How do you cover a patch of greasy side chains when there are charges in among them? That is the problem at this site on the rRNA maturation RNase YbeY from Candidatus Roizmanbacteria, where strands, a helix and a loop mix aliphatic and aromatic residues with lysine, glutamate and aspartate. The binder is an antibody Fv, numbered sequentially along each chain. All the structures and binding effects here are computed, and none is measured.

Target: MINIISPSRYKVNRKQIRSFVTDILDLNKIILQEPLNIVFIGRTKMRSITAQYKNEKVALPILSFKYNDPIHPLFGELIICYPQVILLAAERNKTVYQTLKQLLDHGIKNLINN

Starting Fv: VH: QVQLQESGPGLVKPSETLSLTCTVSGFSMKGNYFHWVRQAPGKGLEWLGVINSKGETAYNTPFTSRLTISVDTSKNQFSLKLSSVTAADTAVYYCARLSRIDKNHWGQGTLVTVSS VL: EIVLTQSPDFQSVTPKEKVTITCRASQSVLFHLHWYQQKPDQSPKLLIKHADLLESGIPSRFSGSGSGTDFTLTINSLEAEDAATYYCQQSKTSRSTFGQGTKLEIK

A model of the two together, with the target as the first chain:
Amino acid sequence: MINIISPSRYKVNRKQIRSFVTDILDLNKIILQEPLNIVFIGRTKMRSITAQYKNEKVALPILSFKYNDPIHPLFGELIICYPQVILLAAERNKTVYQTLKQLLDHGIKNLINN
Amino acid sequence: QVQLQESGPGLVKPSETLSLTCTVSGFSMKGNYFHWVRQAPGKGLEWLGVINSKGETAYNTPFTSRLTISVDTSKNQFSLKLSSVTAADTAVYYCARLSRIDKNHWGQGTLVTVSS
Amino acid sequence: EIVLTQSPDFQSVTPKEKVTITCRASQSVLFHLHWYQQKPDQSPKLLIKHADLLESGIPSRFSGSGSGTDFTLTINSLEAEDAATYYCQQSKTSRSTFGQGTKLEIK
């Protein structure tokens, strides 16, 4: 029930992402009853969404969304700007995967608290 | 392989009920969402409604009083009934399996003509 | 209800030209916007999913862009077989709506 969408130009390790998400859910005692979507996008697409949703003209590294639709239930959707993950990792002197795990943890906790 | 196929009468008299069935194969209906979409001759695609495998539905607002969508998972089928039809209901009717993110499968469509 | 408005409604096009079709949503659909091609007497065929991801088997001359409310389908070098009607469709909600369509004809 973890759906991962990414353009081919982003070489994401889907198996590792599923492992990170599973560990985060287990630590928070969450059993997914609806799908969780994880969508990787570029800066231009993220900047457009951030401008509309947060009224900011920057590409954030992650956004989280919940949708209220009883016919199409969804646990939530995490939209991740992969180029911004890379920049954030370099800025914090961490690996891309350490940074991605931290962003996934933050995003999932936001979905739980909403 | 995934397949959806519409079936039912091609001719319906005015004021009667249009009834169609979509038979699905190549996948389990559980966790899937099934749509009816129609297209009048020379016109665009018009979404009619959706049903999930639990039988929960949503209908396009103009059709809420005339449209019933149902599902029978034991037969791998979902169906459409549109009551009190007129010539305006003449269209090609498509069944489709559509999801929020990844599934997109369409039947071939079936023409239903409303005529005396 | 999310209304999708396409532009133009109709376009007559010379082969090898670039074609641009737009779709505007009445409220944000994020990236949950898809493009279909429909030829006469055929069911709709998915071209582009999630605004910009090319469906398997679709020629690379098709591309999509946009997010939120404004989306574009581009055909970079039109071929005769691309004469068809094109629809945008949103899947953000279960009440999936379609644009009114854009008909492309070959000059």

The first mutant is light F31L, in CDR-L1, where the phenylalanine lies against target V39, K45 and I79. Predicted binding rises sharply, and this becomes the running best. The leucine keeps only K45, but light L30 now reaches target I79 and heavy N52 meets target I71, while light H50 and S67 lose hydrogen bonds. Perhaps a smaller hydrophobe lets the surrounding loops settle more comfortably.

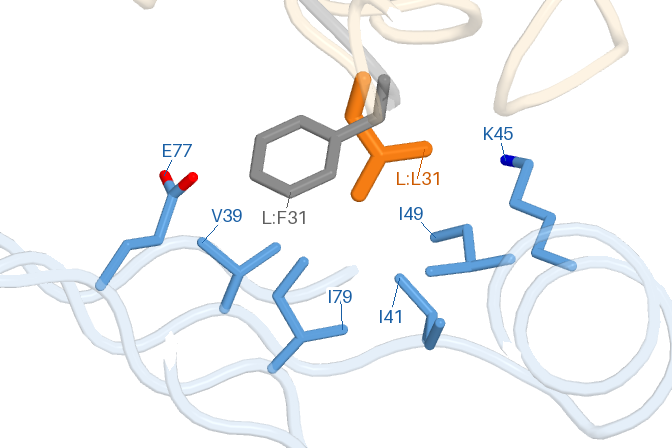
Light F31L near target V39, K45, I49 and I79, with the old side chain gray, the new one orange and the target residues blue. Each close-up shows one of several predicted models, with close polar atoms joined by dashes; the text goes by what most predictions agree on, which may be fewer bonds.

Next is light H32F/S94R. Light H32 hydrogen-bonds to target Y67 and E77, while light S94 hydrogen-bonds to target D69 and rests against I71. The interface is predicted to become much weaker, so the pair is dropped. The complex cannot be modelled reliably, which leaves no new contacts to inspect. Removing both hydrogen-bonding side chains is a plausible cause, but neither mutation can be blamed individually.

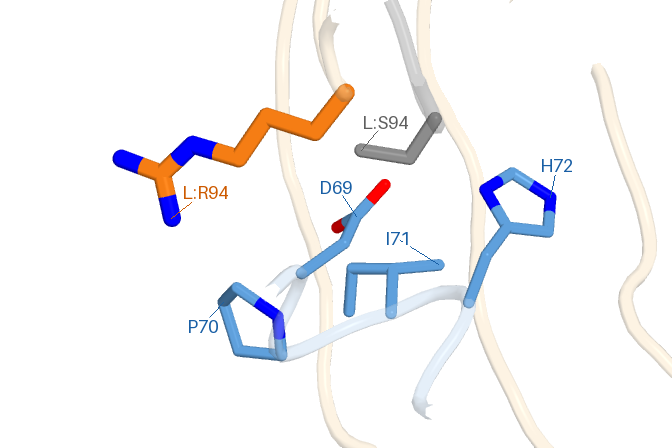
Light S94R beside target D69, P70, I71 and H72.

Light S28F/L53W puts aromatics in CDR-L1 and CDR-L2. The serine hydrogen-bonds to target Q52 and touches Y53, and the leucine only grazes target I5. This is a stronger predicted hit than the running best, and both mutations carry forward. Light F28 sits against target Q52, Y53 and F65, light W53 covers target I5, and light L30 and L31 both pick up target I49. More buried nonpolar surface probably explains the gain, though this mutant alone cannot divide the credit.

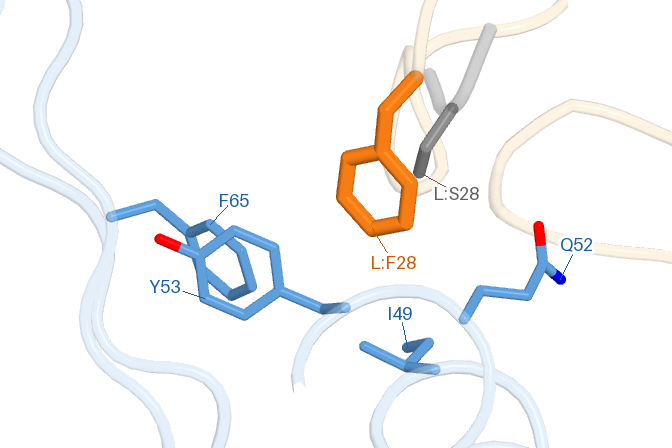
Light S28F with target I49, Q52, Y53 and F65.

Heavy I101V trims a carbon from a CDR-H3 residue that contacts target I5 and N37. The prediction is a setback, and isoleucine stays. Valine holds on to I5 but no longer reaches N37, so it may be too short to fill this spot on the strands.

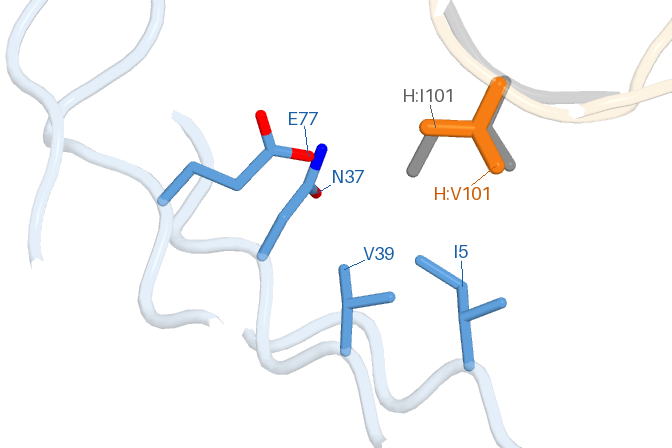
Heavy I101V with target I5, N37, V39 and E77.

Light F28S restores the serine in place of the ring that contacts target Q52, Y53 and F65, leaving light W53 as it is. In the model, this mutant performs far worse than the running best and is discarded. Serine recovers its hydrogen bond to Q52 but misses F65, and light L30 shifts from target I49 and I79 to Y53 and Y67. This isolates light F28 as an important contributor, probably because it fills the aromatic patch. It gives no evidence that light W53 helps by itself.

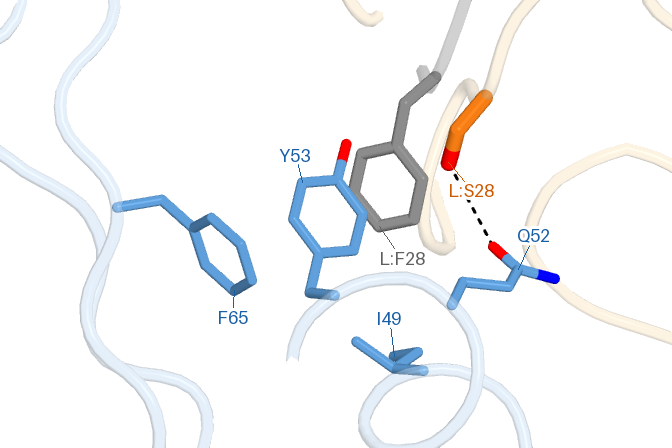
Light F28S with target I49, Q52, Y53 and F65.

Heavy N52Q lengthens a CDR-H2 asparagine that leans on target I71 and hydrogen-bonds to its backbone. Predicted binding drops, so asparagine is retained. Glutamine only brushes target I71 and P73, and the hydrogen bond is gone. Both residues carry an amide, which suggests that the extra methylene puts it in an unhelpful place.

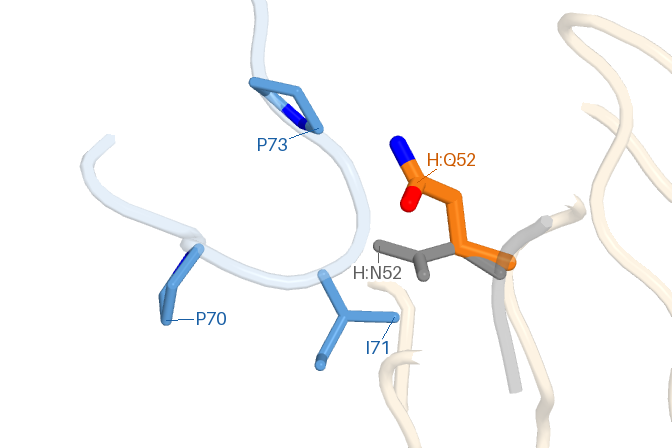
Heavy N52Q beside target P70, I71 and P73.

Heavy R100K swaps one cation for another in CDR-H3. The arginine lies against target H72 and L74, with hydrogen bonds to H72 that include its backbone. The interface is expected to become neither stronger nor weaker, and the running best is unchanged. Lysine finds no lasting contact, while heavy Y33 gains a hydrogen bond to target E34 and light K92 gains a backbone one to target H72. Heavy N52 and light S94 lose backbone hydrogen bonds to the target loop. The gains may simply offset the losses.

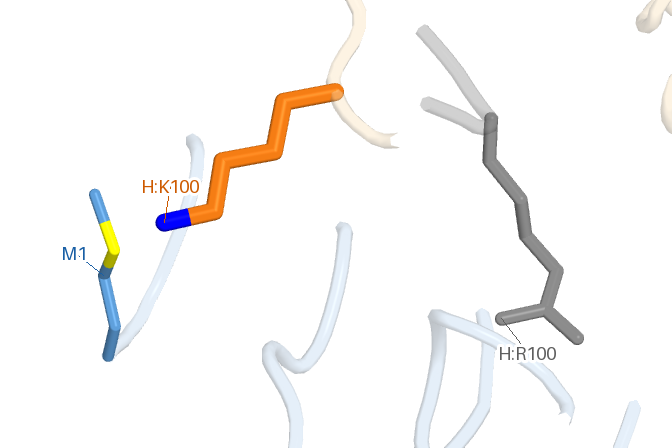
Heavy R100K, with the old binder laid onto the new pose and target M1 drawn.

Heavy T57N alters a CDR-H2 residue in glancing contact with target I71. It is a comparable predicted hit to the running best and is not kept. Asparagine skims I71 just as lightly, and light S67 picks up target I49. This position seems too peripheral for the swap to matter.

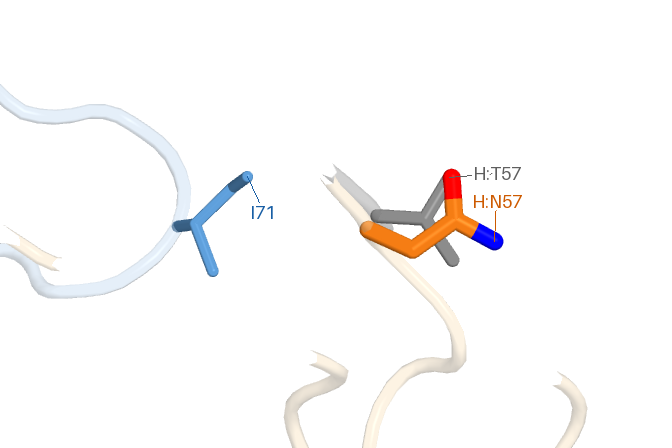
Heavy T57N near target I71.

Heavy I101Y puts a large aromatic where isoleucine meets target I5 and N37. The computed result is a setback, so it is set aside. Tyrosine contacts target I5, V39 and E77 and hydrogen-bonds to E77, but gives up N37. A longer contact list does not guarantee a better design. With valine also falling short, the likely preference is for isoleucine's size and shape.

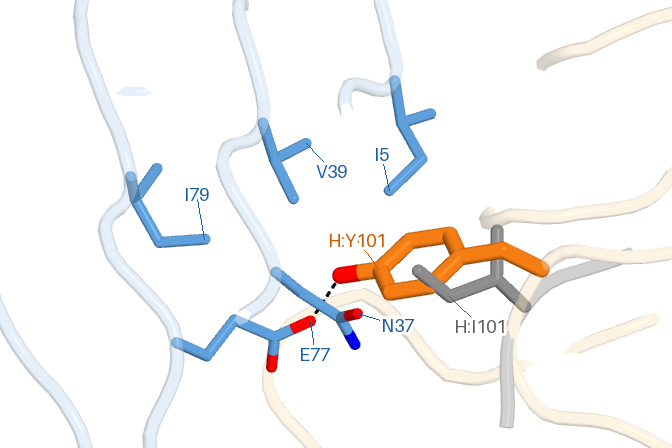
Heavy I101Y with target I5, N37, V39, E77 and I79.

In light L31D/T93V, the leucine being replaced rests on target K45 and I49, and the threonine hardly reaches target D69 and H72. The mutant is predicted to perform far worse than the running best, and neither mutation is kept. Aspartate makes a salt bridge with K45, but loses I49 and sits near the like charge of target E77. Valine stays as marginal as threonine, while heavy N52 and R100 lose hydrogen bonds to the target backbone. I suspect the aspartate, although the pairing prevents a firm assignment.

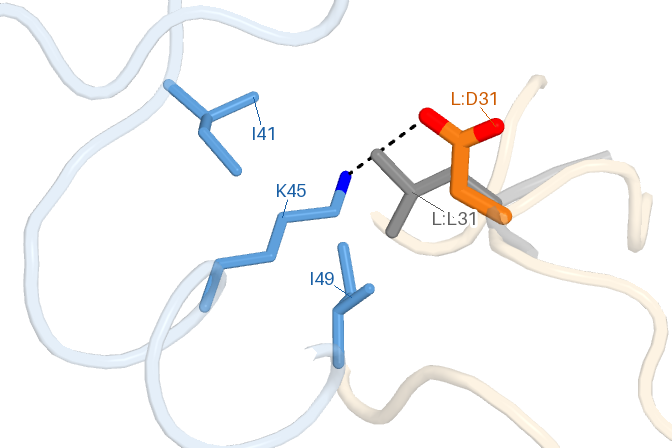
Light L31D with target I41, K45 and I49.

Light D52W replaces the CDR-L2 aspartate that forms a salt bridge with target K45. Modelled binding drops, and aspartate stays. Tryptophan lies against the lysine, and light L31 loses its own contact there. Nonpolar contact apparently does not make up for the lost charge pair.

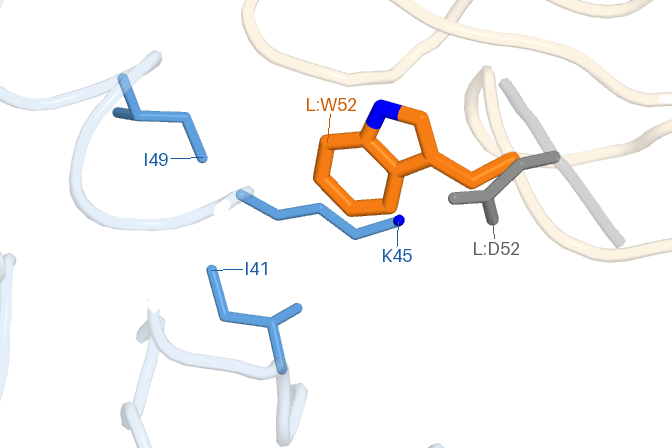
Light D52W with target I41, K45 and I49.

Light L31A/D52E changes two partners of target K45: the leucine, which also touches target I49, and the salt-bridging aspartate. The interface is predicted to become much weaker, so the running best stands. Glutamate preserves the salt bridge and light H50 adds hydrogen bonds to K45, but alanine cannot reach I49. That missing hydrophobic contact is a reasonable explanation, though the longer acid could also carry a cost.

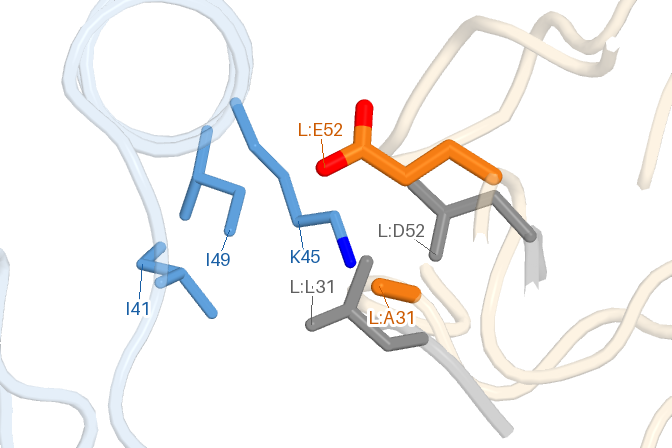
Light L31A/D52E with target I41, K45 and I49.

Light H50Y enlarges a CDR-L2 residue that only just reaches target V39. It is a weaker predicted hit than the running best and is dropped. Tyrosine settles onto V39 and makes a backbone hydrogen bond with target K45, but light F28 comes away from target Q52 and F65. The local gain seems to be paid for at a more valuable patch.

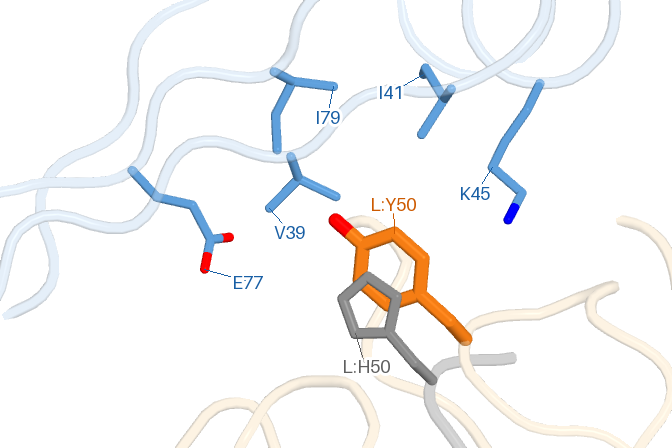
Light H50Y with target V39, I41, K45, E77 and I79.

Heavy R100D reverses the charge of the arginine that hydrogen-bonds to target H72 and lies against H72 and L74. The prediction is an improvement, making this the running best. Aspartate itself only grazes target N37 and L74. Elsewhere, heavy Y33 gains a hydrogen bond to target E34, heavy I101 trades target N37 for N3, and light F28 adds target I49, while heavy N52 loses its hydrogen bond to target I71. The contacts do not clearly explain the gain, especially as lysine produces some of the same shifts with no benefit.

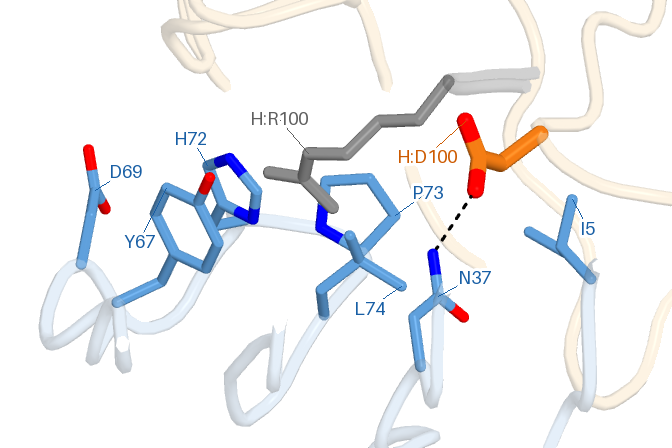
Heavy R100D with target N37, Y67, D69, H72 and L74.

Light L31E puts an acid in place of the leucine on target K45 and I49, with no accompanying mutation. In the model it performs worse than the running best, so leucine remains. Glutamate forms a salt bridge with K45 and loses I49, just as aspartate does. This supports the inference that a medium-sized hydrophobe suits the position better than another partner for the lysine's charge.

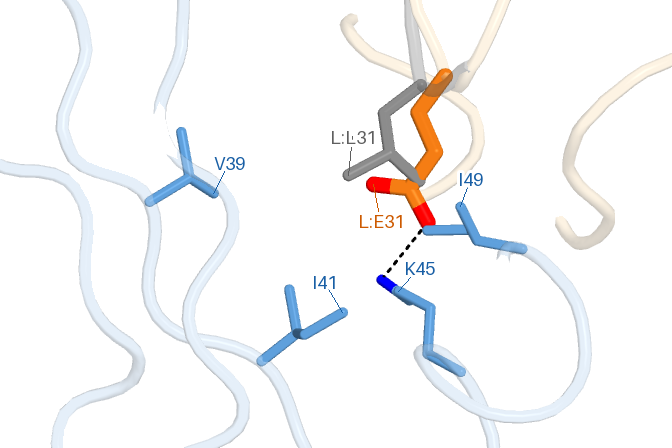
Light L31E with target V39, I41, K45 and I49.

The best design overall carries light S28F/F31L/L53W and heavy R100D. It is predicted to bind far better than the starting Fv, and its interface is modelled with confidence.

Final Fv: VH: QVQLQESGPGLVKPSETLSLTCTVSGFSMKGNYFHWVRQAPGKGLEWLGVINSKGETAYNTPFTSRLTISVDTSKNQFSLKLSSVTAADTAVYYCARLSDIDKNHWGQGTLVTVSS VL: EIVLTQSPDFQSVTPKEKVTITCRASQFVLLHLHWYQQKPDQSPKLLIKHADWLESGIPSRFSGSGSGTDFTLTINSLEAEDAATYYCQQSKTSRSTFGQGTKLEIK

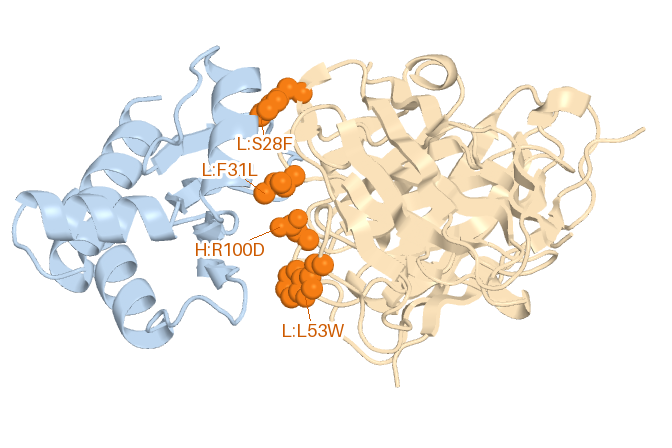
The whole final complex, with the target pale blue, the binder pale orange and the side chains that differ from the start as orange spheres.

What the predictions favor most clearly is a well-fitted hydrophobic CDR-L1. That means an aromatic at light 28 against target I49, Q52, Y53 and F65, and leucine at light 31 against target K45 and I49, with light L30 covering target I49, F65 and I79 alongside. At light 31, avoid phenylalanine and glutamate, and probably aspartate and alanine, which appear only in double mutants. On the strands, isoleucine at heavy 101 is favored over both valine and tyrosine. Light W53 covers target I5, but its own benefit is unproven.

Around that core, the predictions favor keeping the polar partners: light D52 for target K45 and, on joint evidence only, light H32 for target E77 and light S94 for target D69. Heavy Y33 and N52 hold the target loop at I71, with asparagine preferred to glutamine at heavy 52. Aspartate is favored over arginine or lysine at heavy 100, despite making little contact. Be wary of adding bulk at light 50 or 52, or of trading a hydrophobic contact for an extra hydrogen bond or salt bridge.